Interviewer: The target is a MerR-family transcriptional regulator.

Target sequence: MLIKDLAERAGVSVKAVRYYESRGLLAPARSANGYRDYDAADVLVVREIRALLSLGLTADETVPFVECLRAGNDRADVCPASLDAYRLRIAEIDERITELSRLRGELSGLLADAESYRTEEDA

Starting minibinder: GAEEEVAEATAELDAIEAEYEEVKASGDPEAGEKLMSAILPFDGVIFEERREYSSGPYAYLNENLKELRDRIDALIDKLEALQ

Structure prediction before any mutation:
Amino acid sequence: MLIKDLAERAGVSVKAVRYYESRGLLAPARSANGYRDYDAADVLVVREIRALLSLGLTADETVPFVECLRAGNDRADVCPASLDAYRLRIAEIDERITELSRLRGELSGLLADAESYRTEEDA
Amino acid sequence: GAEEEVAEATAELDAIEAEYEEVKASGDPEAGEKLMSAILPFDGVIFEERREYSSGPYAYLNENLKELRDRIDALIDKLEALQ
């Protein structure tokens, strides 16, 4: 299929497909006329990349998932390297949750102190 | 509704374009890659909105969505040029 057909089936722009190819995530064969000839496996790869980017992975961090699909697996997340990428992303999110929880607690304390001060002054 | 989705997308793109100017000034290639990775999910959102609204009662939004598409395409080109 041509790049426009791939983009349509995967739900991305042609520009996005070209970017993924420039990062080495797609390597389509060439037809006799020199056009890129994408296949159904490429649709699955682009859909997987799209989903992973929405979870905050970078394009380079999608490589283990793409390689897992290229190895003939039905799912990108059955390979050990894919599971490791998930674990690293979860750990990054956990760190951010911890810091946001600390900040929320600090602001709550400052608010309570300010309200107590006002009440004492009005008394 | 469709008008709120387009307005939200416009505001998000405005913010991303402002961030691009900071990334460009920094010269930090890691910041450029992070911004590219943030734009690519948004590319998919605009693609789906253009497909959904290309015909029917919301077709009057097509010019706005085309403008957003053109701005995203330009931004991807600019970010690639920093790499």

Designer: The structures and binding outcomes here all come from computational prediction, not measurement.

Interviewer: The first candidate changes binder Arg69 to Tyr and Asp77 to His. Arg69 grazes target Ser13, and Asp77 forms a salt bridge with target Lys15. Verdict on this pair?

Designer: Strongly detrimental, by prediction, so the starting design remains the parent sequence, the one we build on. No reliable binding pose emerges. Mostly neutral histidine probably gives up the charge pairing with Lys15, though the tyrosine may contribute.

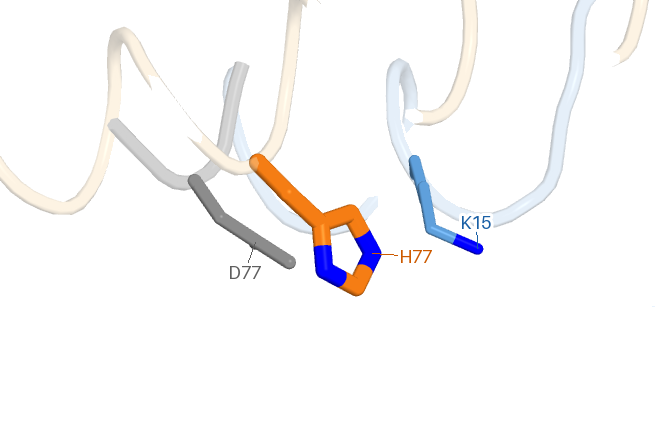
Binder Asp77 to His beside target Lys15, with the old side chain gray, the new one orange and target residues blue. In every panel, a dashed line is a polar contact in that particular model; the text counts only contacts that most of the models share.

Interviewer: Binder Leu40 rests against target Ala16, Tyr19, Tyr20 and Leu53, and binder Ile76 against target Lys15. Before I order Leu40 to Tyr with Ile76 to Glu, do they hurt binding?

Designer: Yes, predicted binding suffers badly, and the binder's placement becomes uncertain. Tyrosine may fit poorly in leucine's hydrophobic patch, while glutamate may sacrifice packing along the lysine's carbon chain.

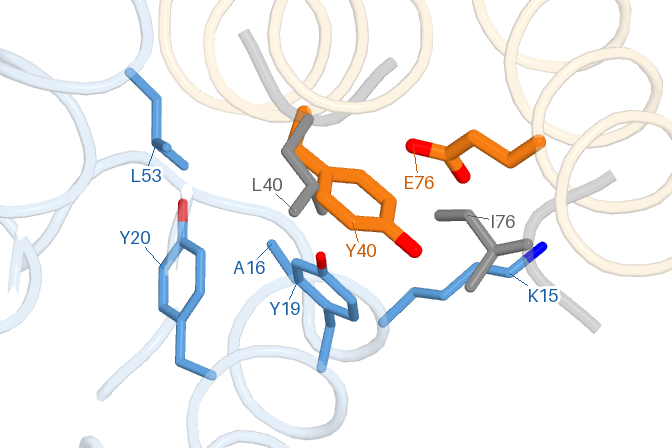
Binder Leu40 to Tyr and Ile76 to Glu, with target Lys15, Ala16, Tyr19, Tyr20 and Leu53.

Interviewer: Binder Glu33 lies near the similarly charged target Asp60, and binder Gly44 brushes target Gly11 and Arg50. Is Glu33 to Lys with Gly44 to Pro an upgrade over the parent sequence?

Designer: No, it's a predicted downgrade, without a dependable pose. Removing the repulsion looks sensible, but proline may distort the binder's second helix and mask any benefit.

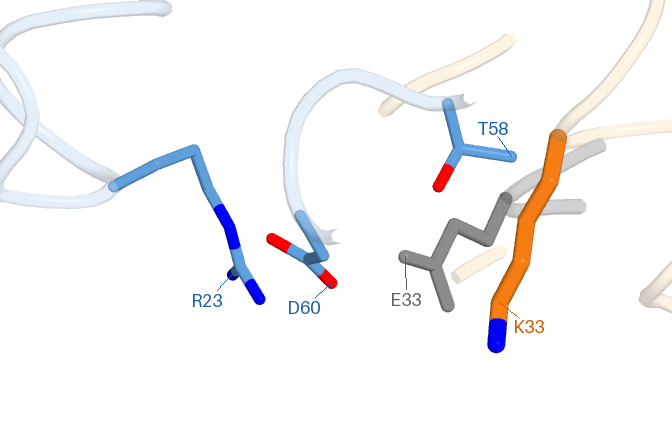
Binder Glu33 to Lys, with target Arg23, Thr58 and Asp60.

Interviewer: Binder Phe47 lies against target Glu8, Gly11 and Val12, and binder Glu48 makes a salt bridge with target Arg50. Is binding better after Phe47 to Glu and Glu48 to Lys, or not?

Designer: Better, yes, in the prediction, and both changes enter the parent sequence. Glu47 sits against target Val12 and Ser13, Lys48 has no stable partner, and binder Arg51 loses its salt bridge and backbone hydrogen bond to target Glu8. Those contacts don't explain the gain, and neither change can be credited alone.

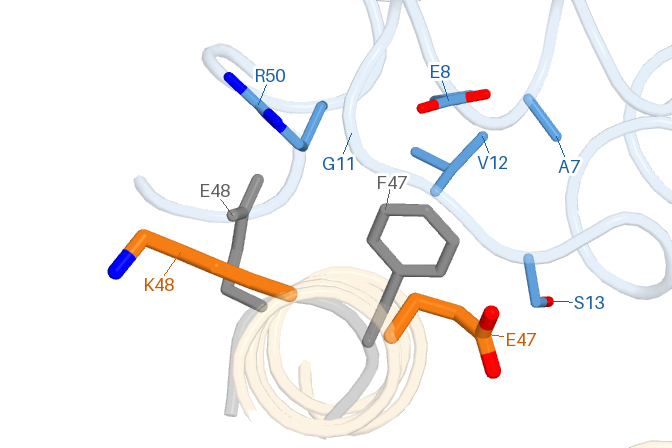
Binder Phe47 to Glu and Glu48 to Lys, with target Glu8, Gly11, Val12, Ser13 and Arg50.

Interviewer: Binder Arg69 skims target Ser13, and binder Asp73 leans on target Lys15. Does Arg69 to Lys with Asp73 to Asn gain affinity?

Designer: No, it reduces predicted affinity, although both positions keep their contacts. Elsewhere, binder Lys34 and Ser37 pick up target Thr58 and Leu53, respectively. But binder Leu40 leaves Leu53, binder Pro41 leaves target Ser54, and binder Asp43 loses its hydrogen bond to the target's Ser13 backbone. A small shift across the interface may be the cost.

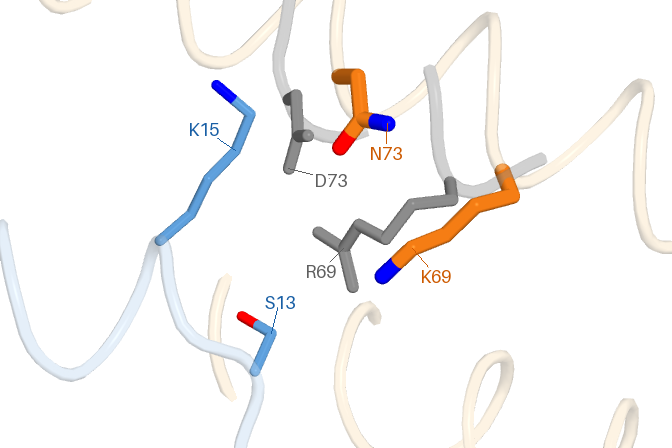
Binder Asp73 to Asn and Arg69 to Lys, with target Ser13 and Lys15.

Interviewer: Binder Leu40 now contacts target Tyr19, Tyr20 and Leu53, while binder Asp73 meets target Lys15. Verdict on Leu40 to Pro with Asp73 to Glu?

Designer: Detrimental, with a large predicted loss and no trustworthy pose. Proline probably cannot fill leucine's place and may bend the helix, though the glutamate could also matter.

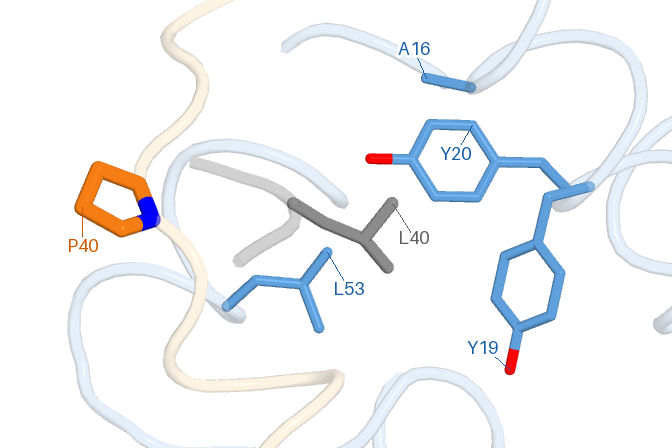
Binder Leu40 to Pro, laid onto the parent sequence's pose, with target Ala16, Tyr19, Tyr20 and Leu53.

Interviewer: Binder Asp43 hydrogen-bonds to the side chain and backbone of target Ser13, while binder Lys78 has no lasting target contact. Before Asp43 to Leu and Lys78 to Arg go on the order sheet, do they hurt binding?

Designer: Yes, modelled binding suffers greatly, and the pose is unresolved. Leucine's side chain cannot accept hydrogen bonds, which makes it the likelier cause.

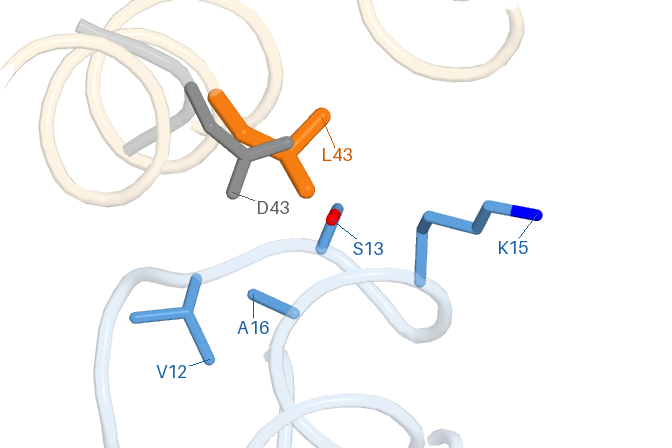
Binder Asp43 to Leu, laid onto the parent sequence's pose, with target Val12, Ser13, Lys15 and Ala16.

Interviewer: Binder Phe42 makes no consistent target contact, and binder Glu47 sits against target Val12 and Ser13. Is Phe42 to His with Glu47 to Asn an upgrade?

Designer: No, it's a steep predicted downgrade, with no clear placement. Asparagine lacks glutamate's reach and charge, and replacing the phenylalanine might disturb the binder's own packing.

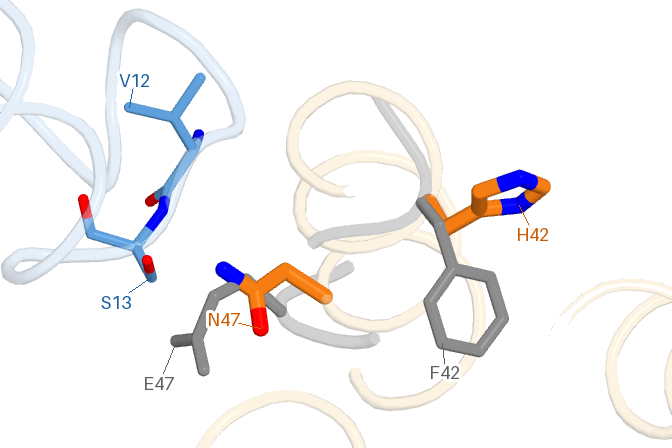
Binder Glu47 to Asn and Phe42 to His, with target Val12 and Ser13.

Interviewer: Take that same Glu47, along with binder Gln83, a loop residue just touching target Arg23. Is binding better after Glu47 to Arg and Gln83 to Tyr, or not?

Designer: It's predicted to be much worse, and the complex is too uncertain to read contacts from. The spot beside target Ser13 may prefer a negative side chain, but the tyrosine's share is unknown.

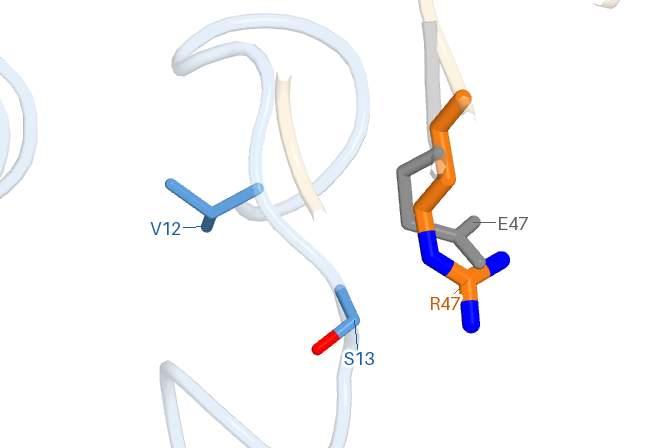
Binder Glu47 to Arg, with target Val12 and Ser13.

Interviewer: Binder Ser37 nestles against target Thr58, and binder Asp73 against target Lys15. Is Ser37 to Glu with Asp73 to Glu a gain-of-affinity pair?

Designer: No, computed affinity falls sharply, leaving no credible pose. Both side chains grow, and glutamate may be too large for the space serine occupies.

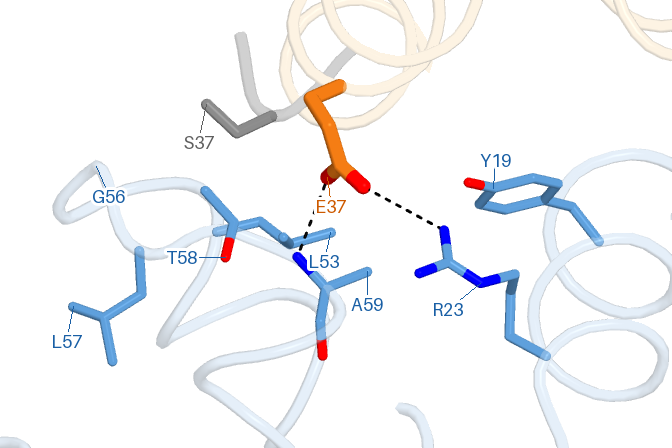
Binder Ser37 to Glu, with target Leu53, Gly56, Leu57, Thr58 and Ala59.

Interviewer: Binder Met36 presses on target Tyr19, and binder Pro41 on target Leu53 and Ser54. Verdict on Met36 to Arg with Pro41 to Glu?

Designer: Heavily detrimental in the prediction, with no settled arrangement. Both changes put charges where nonpolar side chains meet the target, and stripping water from those charges is probably costly.

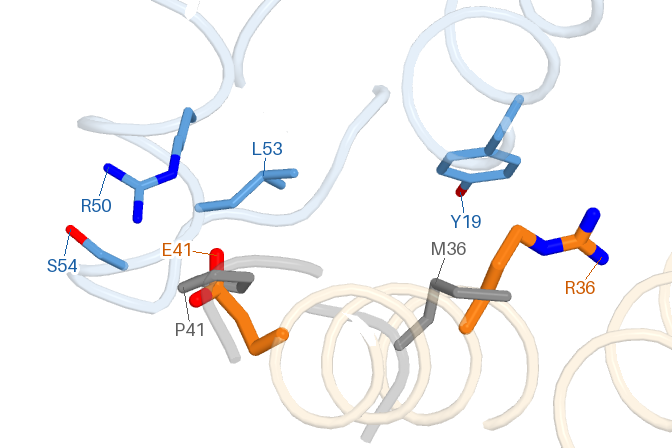
Binder Pro41 to Glu and Met36 to Arg, with target Tyr19, Arg50, Leu53 and Ser54.

Interviewer: Back to binder Ser37 on target Thr58, and binder Asp73 on target Lys15. Before I order Ser37 to Asp with Asp73 to Glu, does this candidate hurt binding?

Designer: Yes, binding is expected to suffer severely. Asp37 keeps Thr58, and Glu73 reaches target Ser13 as well as Lys15. Binder Glu47 and Asp77 add packing against target Gly11 and Lys15, respectively, while binder Pro41 loses target Ser54. These contacts don't account for so large a drop, though a bigger, charged group may sit poorly at position 37.

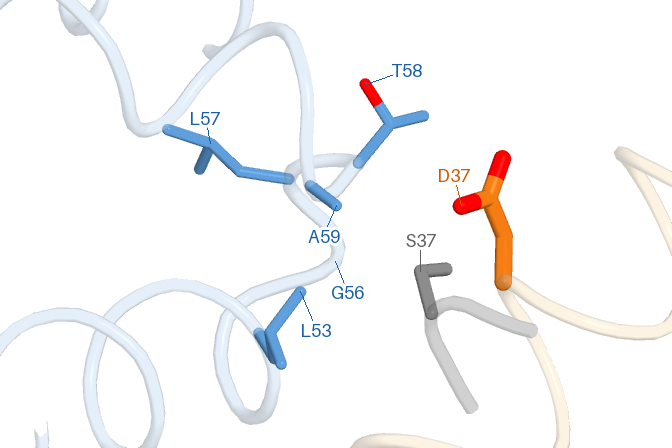
Binder Ser37 to Asp, with target Leu53, Gly56, Leu57, Thr58 and Ala59.

Interviewer: Now pair Ser37 to Asp, at that Thr58 contact, with binder Arg69 to Trp, where the arginine only brushes target Ser13. Is that an upgrade over the parent sequence?

Designer: No, it's a major computed downgrade, and no pose is convincing. Aspartate loses with a different companion change, which points toward position 37 without clearing the bulky tryptophan.

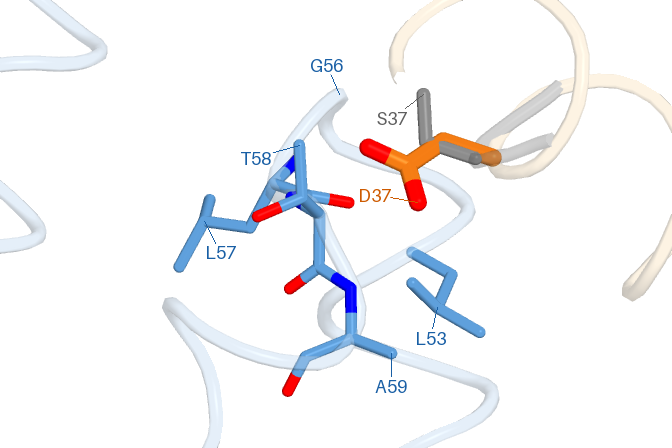
Binder Ser37 to Asp, laid onto the parent sequence's pose, with target Leu53 and Gly56 through Ala59.

Interviewer: With binder Ser37 against target Thr58, and binder Glu47 against target Val12 and Ser13, is binding better after Ser37 to Glu and Glu47 to Asn, or not?

Designer: Not better. It's modelled as far worse, with no reliable placement. Crowding at 37 and lost charge at 47 are both plausible, but neither is isolated.

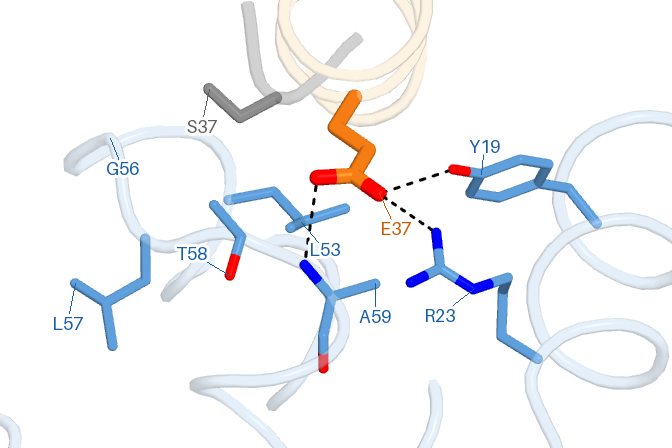
Binder Ser37 to Glu, with target Tyr19, Arg23, Leu53 and Gly56 through Ala59.

Interviewer: Binder Leu40 sits among target Tyr19, Tyr20 and Leu53, and binder Asp77 pairs with the charge of target Lys15. Does Leu40 to Phe with Asp77 to Asn gain affinity?

Designer: No, predicted affinity drops steeply and the pose is in doubt. Phenylalanine is hydrophobic but may be the wrong shape for this patch, and neutral asparagine cannot keep the salt bridge.

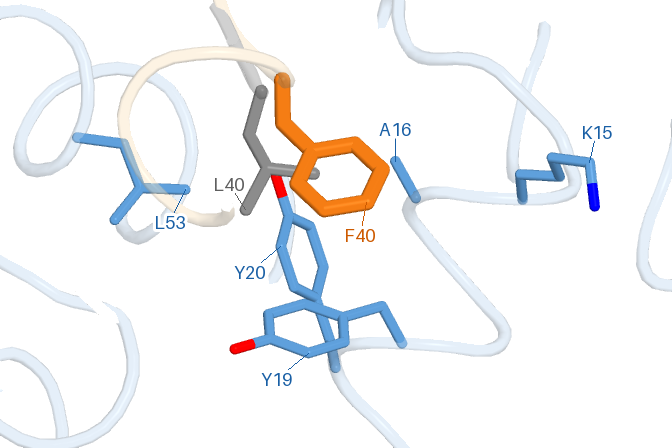
Binder Leu40 to Phe, with target Lys15, Ala16, Tyr19, Tyr20 and Leu53.

Interviewer: Binder Pro41 rests on target Leu53 and Ser54, while binder Val45 has no regular target partner. Verdict on Pro41 to Thr with Val45 to Thr?

Designer: Beneficial, with a large predicted gain, so both join the parent sequence. Thr41 hydrogen-bonds to the backbone of target Leu53 and Ser54 while still lying against Ser54. Thr45 only grazes target Arg50, and binder Ser37 gains a hydrogen bond to the target's Leu57 backbone. Unlike proline, threonine can donate hydrogen bonds, which likely suits the exposed carbonyls where this target helix ends. The contacts point to Thr41, though the changes aren't separated.

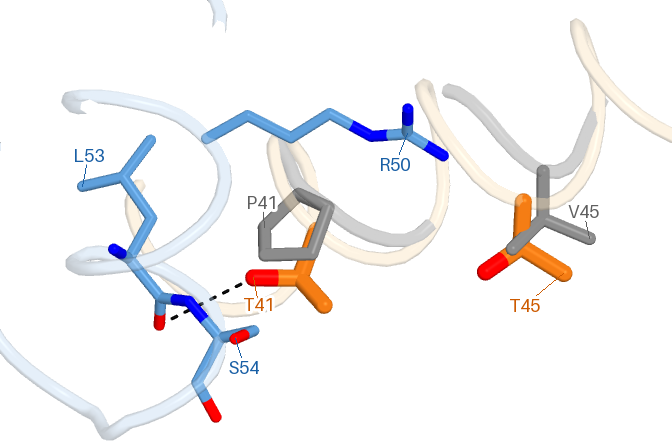
Binder Pro41 to Thr and Val45 to Thr, with target Arg50, Leu53 and Ser54.

Interviewer: Here binder Lys34 hydrogen-bonds to the target's Gly56 backbone and forms a salt bridge with target Glu92, near the positive target Arg89. Binder Ser37 hydrogen-bonds to the backbone of target Leu53 and Leu57. Before I order Lys34 to Arg with Ser37 to Asn, do they hurt binding?

Designer: Yes, predicted binding suffers. Arg34 finds no stable contact, Asn37 merely skims target Leu53, Gly56 and Leu57, and binder Thr41 loses its hold on target Ser54. Asparagine is uncharged, so size may be the common problem at 37, although the arginine could contribute.

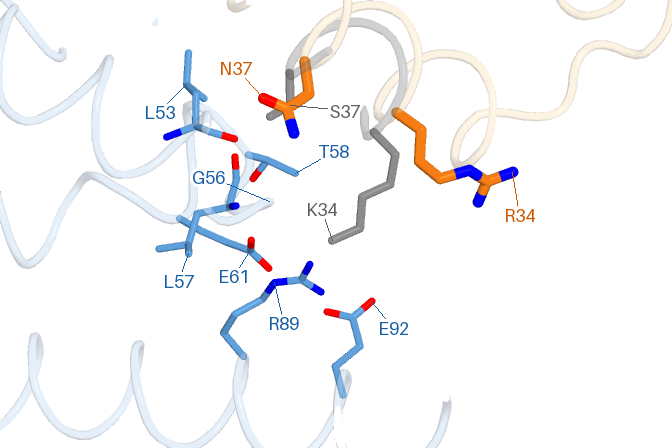
Binder Ser37 to Asn and Lys34 to Arg, with target Leu53, Gly56, Leu57, Arg89 and Glu92.

Interviewer: Which candidate is best overall?

Designer: The one carrying Pro41 to Thr, Val45 to Thr, Phe47 to Glu and Glu48 to Lys. It is predicted to bind far better than the start, with a confidently modelled interface.

Its sequence: GAEEEVAEATAELDAIEAEYEEVKASGDPEAGEKLMSAILTFDGTIEKERREYSSGPYAYLNENLKELRDRIDALIDKLEALQ

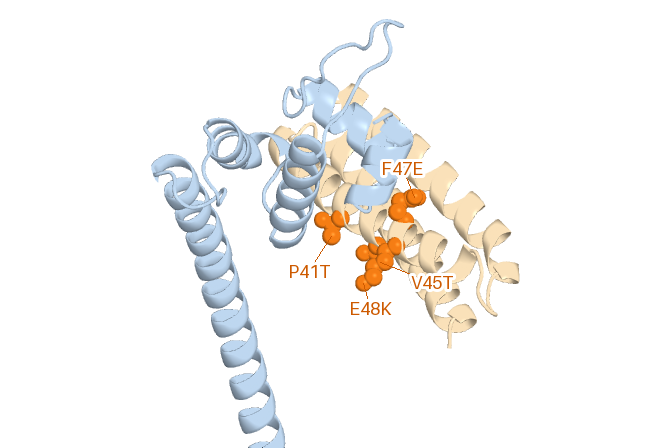
The whole final complex, with the target pale blue, the binder pale orange and side chains that differ from the start as orange spheres.

Interviewer: What does this target want from a binder?

Designer: On the binder's second helix, the predictions favor a hydrophobic center: Met36 against target Tyr19, and Leu40 among target Ala16, Tyr19, Tyr20 and Leu53. Beside it they favor small hydroxyl side chains, binder Ser37 and Thr41, bonding to the target backbone at Leu53, Ser54 and Leu57. Binder Lys34 reaches target Gly56 and Glu92, while the binder's acidic Asp43 and Glu47 sit by target Ser13. From the third helix, binder Asp73, Ile76 and Asp77 offer target Lys15 packing and negative charge, and binder Glu80 meets target Tyr19 and Ser22.

In the binder, the predictions disfavor aromatics or proline at 40, larger side chains at 37, charges at 36 and 41, proline at 44, and replacing the acids at 43, 47, 73 and 77. Every candidate changes two residues together, so each single-position preference remains an inference.